# Editing a minibinder against a Calditrichota NUDIX protein

An isoleucine in a short loop between two strand segments offers a hydrophobic foothold on the target, a NUDIX domain-containing protein from Calditrichota. The site also includes several strand valines and a loop that leads into a helix bearing an arginine.

Target sequence: MKSAKQANHETGARQKPEIGVGAVIMRNGRVLLVKRKNPPAENQWAIPGGRLRLGESLRRAAEREVKEETGIDIKAGEIVHVFEVIDRDAQGNIRFHYVIVDVRGEYLSGEPQPGDDALEAGWFSPHDLRGMEVNSSTREMLAEKFNFY

Starting minibinder, 92 residues: DNEITEEDFALLRFILEDLKAFLEEYQAKVAAGELPSPNSPGAWGIDDFAALLAILEDWFNELSEEFGDQEEYDELAALIQYIKDTIAEYQQ

A model of the two together, with the target as the first chain:
Amino acid sequence: MKSAKQANHETGARQKPEIGVGAVIMRNGRVLLVKRKNPPAENQWAIPGGRLRLGESLRRAAEREVKEETGIDIKAGEIVHVFEVIDRDAQGNIRFHYVIVDVRGEYLSGEPQPGDDALEAGWFSPHDLRGMEVNSSTREMLAEKFNFY
Amino acid sequence: DNEITEEDFALLRFILEDLKAFLEEYQAKVAAGELPSPNSPGAWGIDDFAALLAILEDWFNELSEEFGDQEEYDELAALIQYIKDTIAEYQQ
């Protein structure tokens, strides 16, 4: 838990990274993206994803997050990208530290219906991305790992 | 001084076991000719695996500063080493 504003101290606070999982789902030359509701990357488009839960595999976390945020069923596959996100306040203190693991997802069924942490959800072509406010990490990963630009 | 360290070990172990499974599955698919070799576009690169493992190993080292040689410590150290050795085979 973090506040986006003034943080209350957390009893027993530990500045350990948390694990996040994202999913890259390609269908008919388009990628599934969500418009984020919350910081960081608020109001930017990114691949669906969220926090890993204890006792949950990376693949199950990806499948769960995609379902919660878009209503779409997928079969999660291999890991395709790993990176860190470290956010600091104006005093240089770490507000959050995530290790993000992105997996490939195979579309199974459903139509995008935004939910949970998503304002919007949809399928977008590489051309569509040029007019969209896409989170830079997502844009870079799609270009580098999938030649999607 | 609470239960934090035990929860952190449990989480770390679960992630490392999941990573081992991904790596073994990937090895099997490459050997069967079902996936391109590492470094193909869109494929998991061995460098990504190595980067994630390095992060997890740093985390392990921080947690293990408490009271050395427990059985769980030894098991996690061996698991980390197994994954490192496997990655090294692909980096040569």

All structures and binding outcomes described here come from computation, with no experimental measurement behind them.

That isoleucine is target Ile79, and two binder helices meet it, helix 1 through Phe22 and helix 2 through Trp44. Helix 1 also follows the target from Leu54 to Arg59, while helix 2 lies across target Val82, Val99 and Val101. Each variant is made from the best design so far, called the baseline, and compared with it.

Variant 1. Asp48Ala, in helix 2, is predicted to stabilize the complex. The aspartate forms a salt bridge with target Lys145, whereas the alanine rests against target Ile79 and Val80. A methyl group probably suits these nonpolar neighbours better than a carboxylate, which is costly to strip of water even when it has a charged partner. The edit enters the baseline.

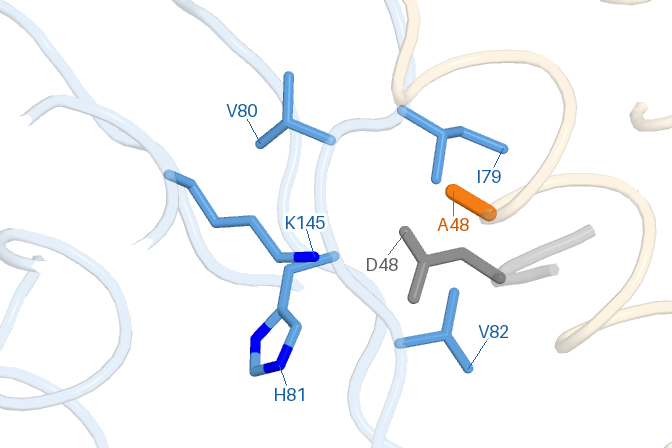
Asp48Ala beside target Ile79, Val80 and Lys145, with the old side chain gray, the new one orange and the target's residues blue. These views use one predicted model apiece and draw its polar contacts as dashes; the text counts only contacts that most of the models share.

Variant 2. With Phe22Met in helix 1 and Ala51Lys in helix 2, the modelled interaction gets stronger. Methionine keeps the ring's contacts with target Arg59, Glu78 and Ile79 but gives up Leu58. Where Ala51 only grazes target Val82, lysine lies against it and donates a hydrogen bond to its backbone. The binder shifts, bringing its Ala48 against target His81. The new bond is a plausible source of the gain, although the edits cannot be separated. Both are carried forward.

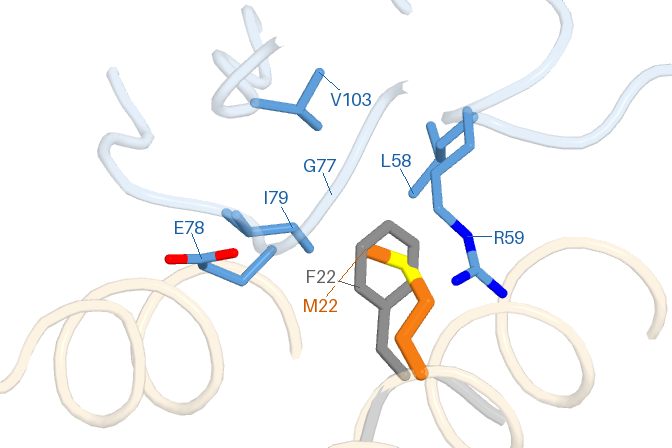
Phe22Met with target Leu58, Arg59, Glu78 and Ile79.

Variant 3. Asp8Asn, Glu25Leu and Ala48Asn together weaken the modelled interaction. Helix 1 loses two salt bridges, from Asp8 to target Lys16 and from Glu25 to target Arg59. Asn48 gains a hydrogen bond to the backbone of target Val80 but loses contact with His81. Neither that bond nor the extra packing in the shifted complex appears to repay the lost charge pairs, and the baseline stands.

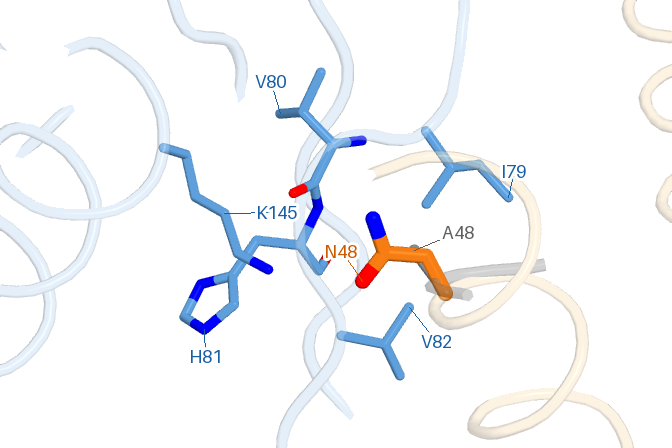
Ala48Asn with target Ile79, Val80 and His81.

Variant 4. Ser40Gln and Pro41Arg, where a loop enters helix 2, leave the modelled interaction about the same. Neither position makes lasting contact with the target before or after, which probably explains the tolerance. The edits are not kept.

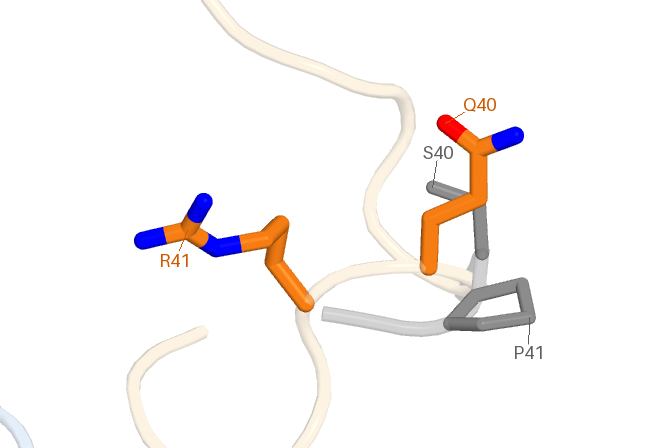
Ser40Gln and Pro41Arg, with the old binder laid onto the new pose and no target residue near enough to draw.

Variant 5. Phe14Pro, Leu19Tyr and Glu66Ala are predicted to destabilize the complex greatly. Phe14 covers target Gly55, Glu56 and Ser57, but proline reaches only Gly55. Lacking an amide hydrogen, proline may also disturb helix 1. Tyr19 loses the leucine's marginal contact with target Ile79, and Ala66 merely brushes the target's N-terminal segment as the binder moves. Proline is the leading suspect, though it is not tested alone. All three edits are dropped.

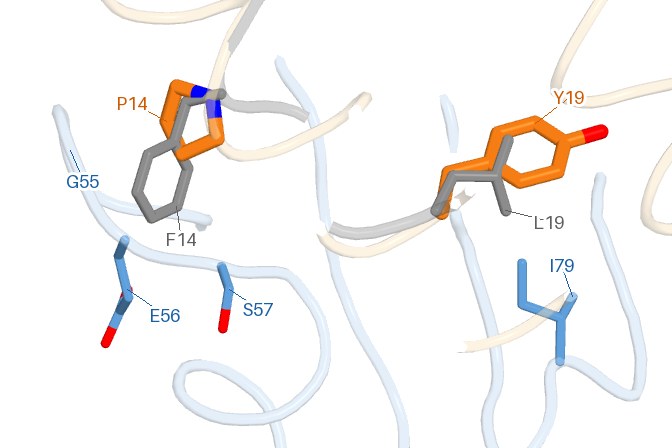
Phe14Pro and Leu19Tyr with target Gly55, Glu56, Ser57 and Ile79.

Variant 6. After Asp8Ser, Phe14Val and Lys51Gln, the modelled interaction gets weaker. Glutamine preserves the lysine's packing and backbone hydrogen bond at target Val82, so the likelier costs lie in helix 1. Serine loses the salt bridge to target Lys16, and the short valine keeps only target Gly55 from the ring's footprint. Binder Asp18 finds a salt bridge to target Arg59 in the altered arrangement, apparently too little to compensate. The baseline is retained.

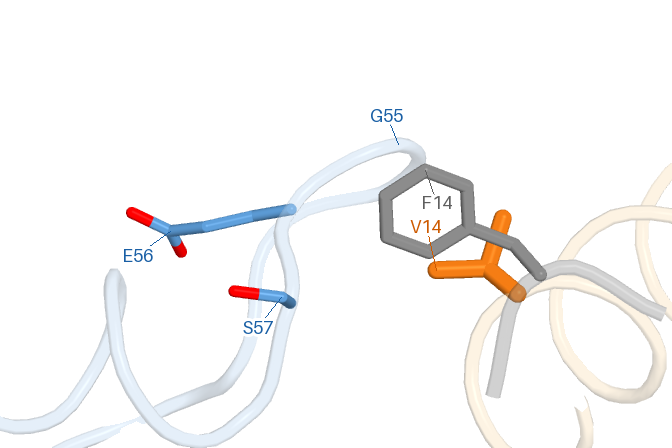
Phe14Val with target Gly55, Glu56 and Ser57.

Variant 7. Pairing Glu25Phe with Leu52Ile makes the modelled interaction much weaker. Phenylalanine replaces the salt bridge to target Arg59 with a glancing contact. Binder Ile52 meets target Val82 and Val101 just as leucine does, though the binder shifts. The lost charge pair and the altered branching may both contribute, and neither edit is adopted.

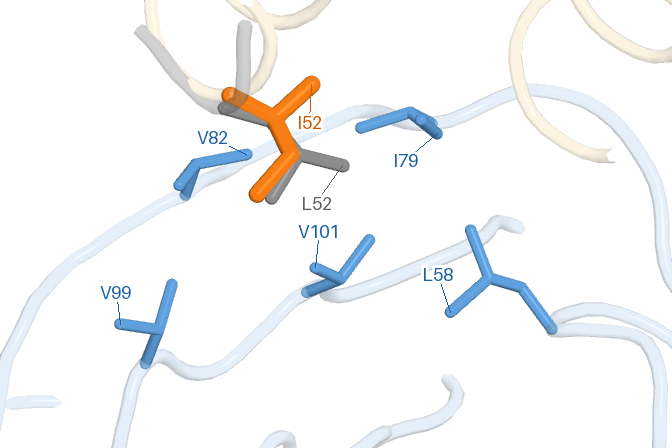
Binder Leu52Ile with target Val82, Val99 and Val101.

Variant 8. The combination of Phe14Tyr, Phe49Trp and Leu52Met is predicted to destabilize the complex. Tyrosine adds a hydrogen bond to the backbone of target Gly55 but loses Ser57. Trp49, although larger than phenylalanine, makes less contact with target Ile79, while Met52 retains target Val82 and Val101. Poorer fit may outweigh the added bond, but no single edit can be blamed. The variant is set aside.

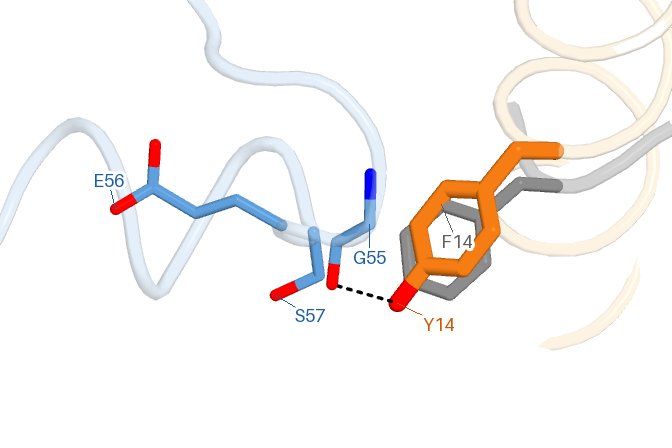
Phe14Tyr with target Gly55, Glu56 and Ser57.

Variant 9. Phe49Leu and Glu66Gln, both in helix 2, have little effect on predicted stability. Leucine scarcely reaches target Ile79, which suggests that the phenylalanine's packing there is dispensable. Position 66 has no persistent partner in either form. The baseline stays as it is.

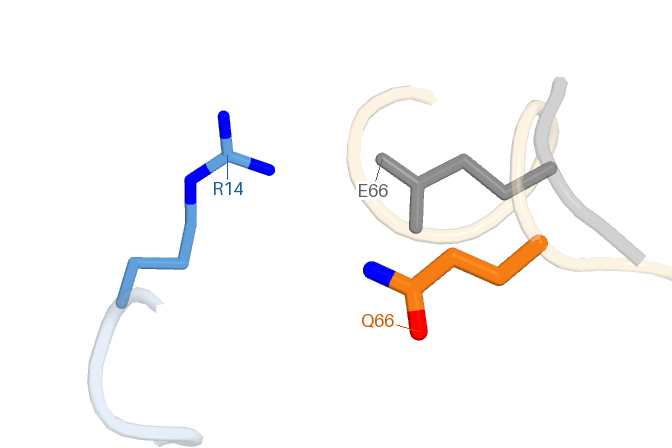
Glu66Gln with target Arg14.

Variant 10. Asp18Met, alone in helix 1, greatly weakens the modelled interaction. Aspartate sits against target Ser57 and accepts a hydrogen bond from the backbone of Leu58. Methionine touches both residues but loses the bond. Amide groups at the start of a helix lack their usual partners, so a carboxylate probably serves here as a cap on the target helix. The shifted binder gains a bond from Trp44 to the backbone of target Ile79, apparently a poor substitute. Asp18 stays.

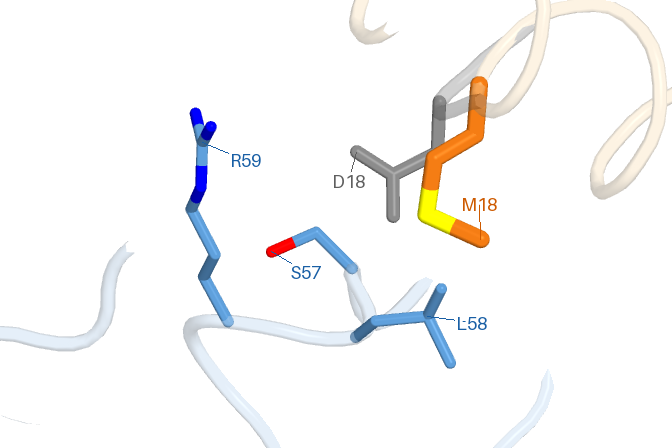
Asp18Met with target Ser57, Leu58 and Arg59.

Variant 11. With Asp1Gln, Phe14Leu and Leu52Trp, the modelled interaction is essentially unchanged. Gln1 gives up a faint contact with target Arg14, and Leu14 loses hold of the target loop at Gly55 to Ser57. Binder Trp52, however, keeps target Val82 and Val101 while adding Ile19, Leu58, Ile79 and Val99. The repositioned binder also brings its Tyr26 and Leu35 against target Glu78. These gains may offset the loss at position 14. None of the edits is carried forward.

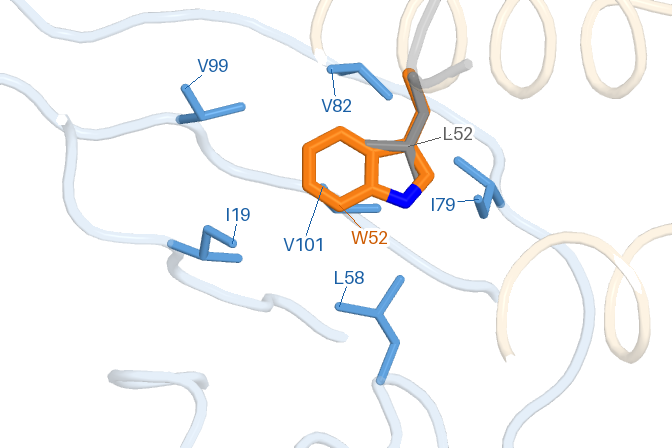
Binder Leu52Trp among target Ile19, Leu58, Ile79, Val82, Val99 and Val101.

Variant 12. Asp1Thr and Leu19Lys are predicted to destabilize the complex severely. In the baseline, Asp1 only skims target Arg14, as Leu19 does target Ile79. The variant cannot be placed reliably on the target, so contacts do not explain the result. One possibility is that a charge at position 19 upsets the binder's own hydrophobic packing. Both edits are discarded.

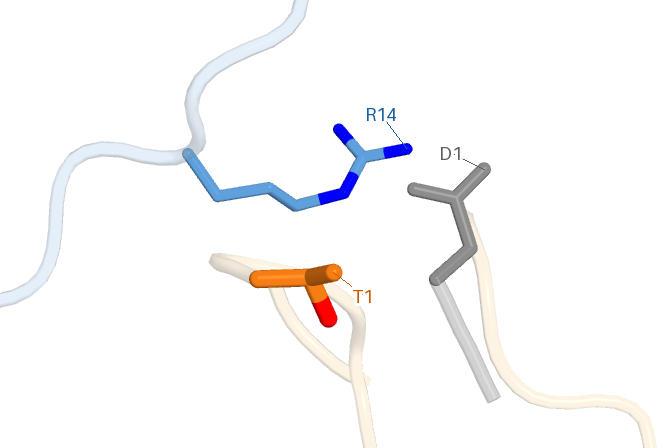
Asp1Thr near target Arg14, with the variant laid onto the baseline's pose.

Variant 13. Asp18Val with Ile55Gln leaves the modelled interaction far weaker. Again there is no dependable binding arrangement to inspect. Valine's side chain cannot accept the hydrogen bond from target Leu58, and glutamine puts a polar amide where Ile55 lies against target Glu84 and Val99. The result agrees with variant 10, but leaves the share of position 55 unknown. The baseline remains.

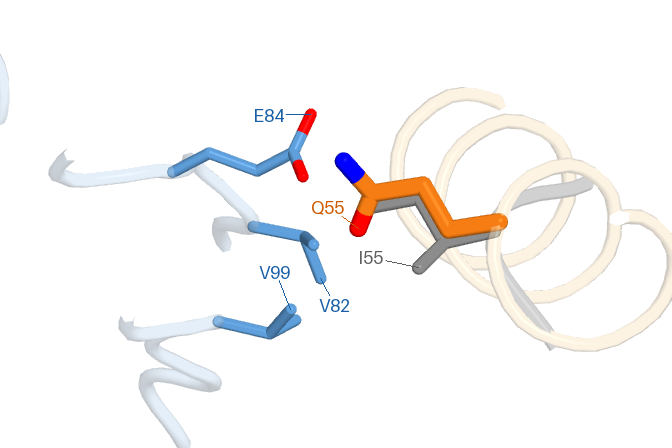
Ile55Gln near target Val82, Glu84 and Val99, with the variant laid onto the baseline's pose.

Variant 14. Leu11Gln, Trp44Asn and Gly45Phe strengthen the modelled interaction. Gln11 meets target Leu54 as the leucine does. Asn44 surrenders the tryptophan's packing on target Glu78 and Val80, while Phe45 lays a ring against target Glu78 and Ile79, where glycine offers almost nothing. The binder shifts, and its Phe49 draws away from target Ile79. In effect an aromatic group moves one position along helix 2, perhaps to a better angle, though no edit is isolated. All three join the baseline.

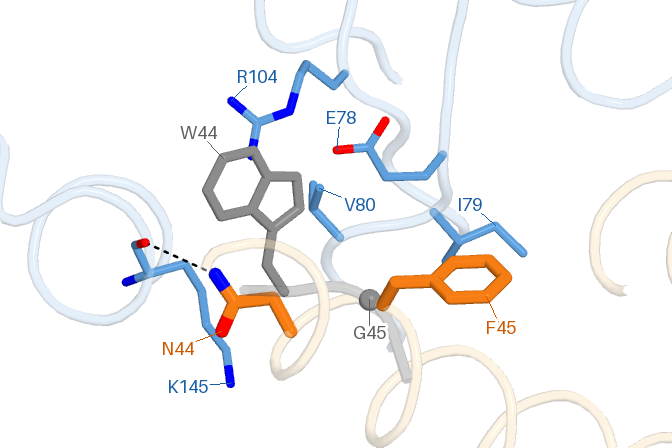
Trp44Asn and Gly45Phe with target Glu78, Ile79, Val80 and Lys145.

Variant 15. Ile15Leu, Asp18Glu and Phe49Ala produce no clear change in predicted stability. Position 15 trades target Leu52 for Leu58, and Ala49 loses an already faint contact with target Ile79. Glu18 keeps the bond to the backbone of target Leu58 and adds one to that of Arg59, consistent with a capping role. Meanwhile, binder Lys51 loses its bond to target Val82, and binder Leu52 leaves target Val101. Gains and losses may cancel, and the edits are not retained.

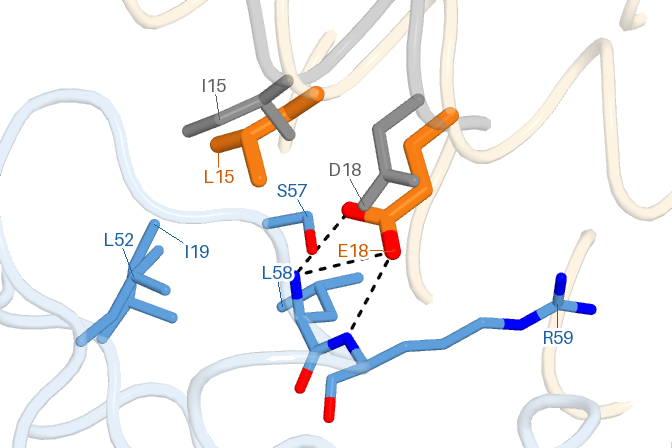
Asp18Glu and Ile15Leu with target Leu52, Ser57, Leu58 and Arg59.

Variant 16. On its own, binder Leu52Ile is predicted to destabilize the complex. Both isomers contact target Val82 and Val101, and binder Met22 and Phe49 even gain packing, so the contacts do not account for the loss. Isoleucine branches closer to the backbone and may fit the helix or the valine surface less well. It could therefore have contributed to variant 7. Leucine stays.

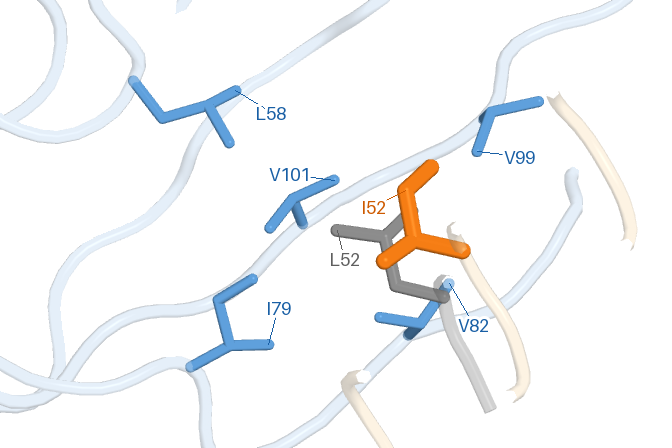
Binder Leu52Ile with target Leu58, Ile79, Val82 and Val101.

Variant 17. Under Phe14Leu, Ile15Val and Ala48Leu, the modelled interaction gets much weaker. Leu14 keeps target Gly55 but loses Glu56, and Val15 hardly reaches target Leu52. Leu48 adds target Val82 to the alanine's contacts, yet may be too bulky for so close an approach. Thinner packing along helix 1 is an equally possible cause. The edits are left out.

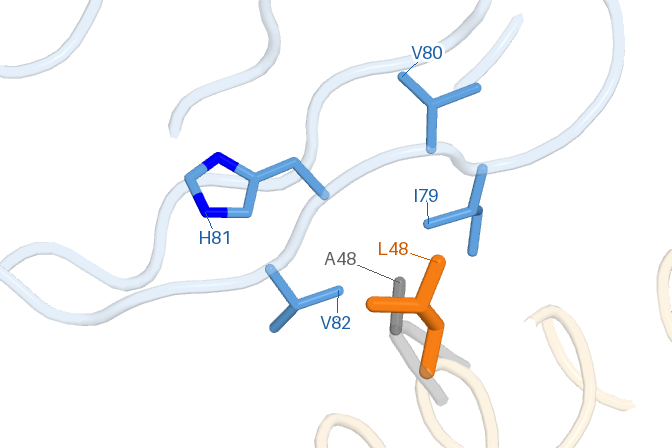
Ala48Leu with target Ile79, Val80, His81 and Val82.

The best design overall is variant 14, whose modelled interaction is much stronger than that of the start and whose interface is predicted with confidence. It carries Leu11Gln, Phe22Met, Trp44Asn, Gly45Phe, Asp48Ala and Ala51Lys.

Final sequence: DNEITEEDFAQLRFILEDLKAMLEEYQAKVAAGELPSPNSPGANFIDAFAKLLAILEDWFNELSEEFGDQEEYDELAALIQYIKDTIAEYQQ

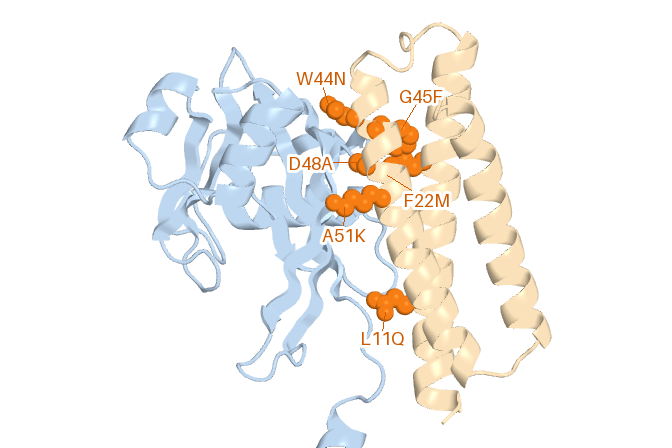
The whole final complex, with the target pale blue, the binder pale orange and the side chains that differ from the start as orange spheres.

On helix 1, the predictions favor a carboxylate at position 18, aspartate or perhaps glutamate, to bond with the backbone of target Leu58. Combined edits give less direct support for phenylalanine at 14 over the target's Gly55 loop, isoleucine or leucine at 15, and acidic residues at 8 and 25 facing target Lys16 and Arg59. Methionine at 22 accompanies a predicted gain and reaches target Ile79.

On helix 2, the predictions favor a small nonpolar residue at 48, with alanine outperforming aspartate in a direct comparison. The best design also has phenylalanine at 45 against target Ile79, a long hydrogen bond donor at 51 for the backbone of target Val82, and isoleucine at 55 against target Val99. At binder position 52, leucine is preferred to isoleucine, and there appears to be room for tryptophan. Positions 40, 41 and 49 seem to contribute little.

The predictions argue most clearly against a hydrophobic residue at 18, aspartate at 48 and isoleucine at 52. More tentatively, they discourage proline or valine at 14, lysine at 19, and removal of the acidic side chains at 8 and 25.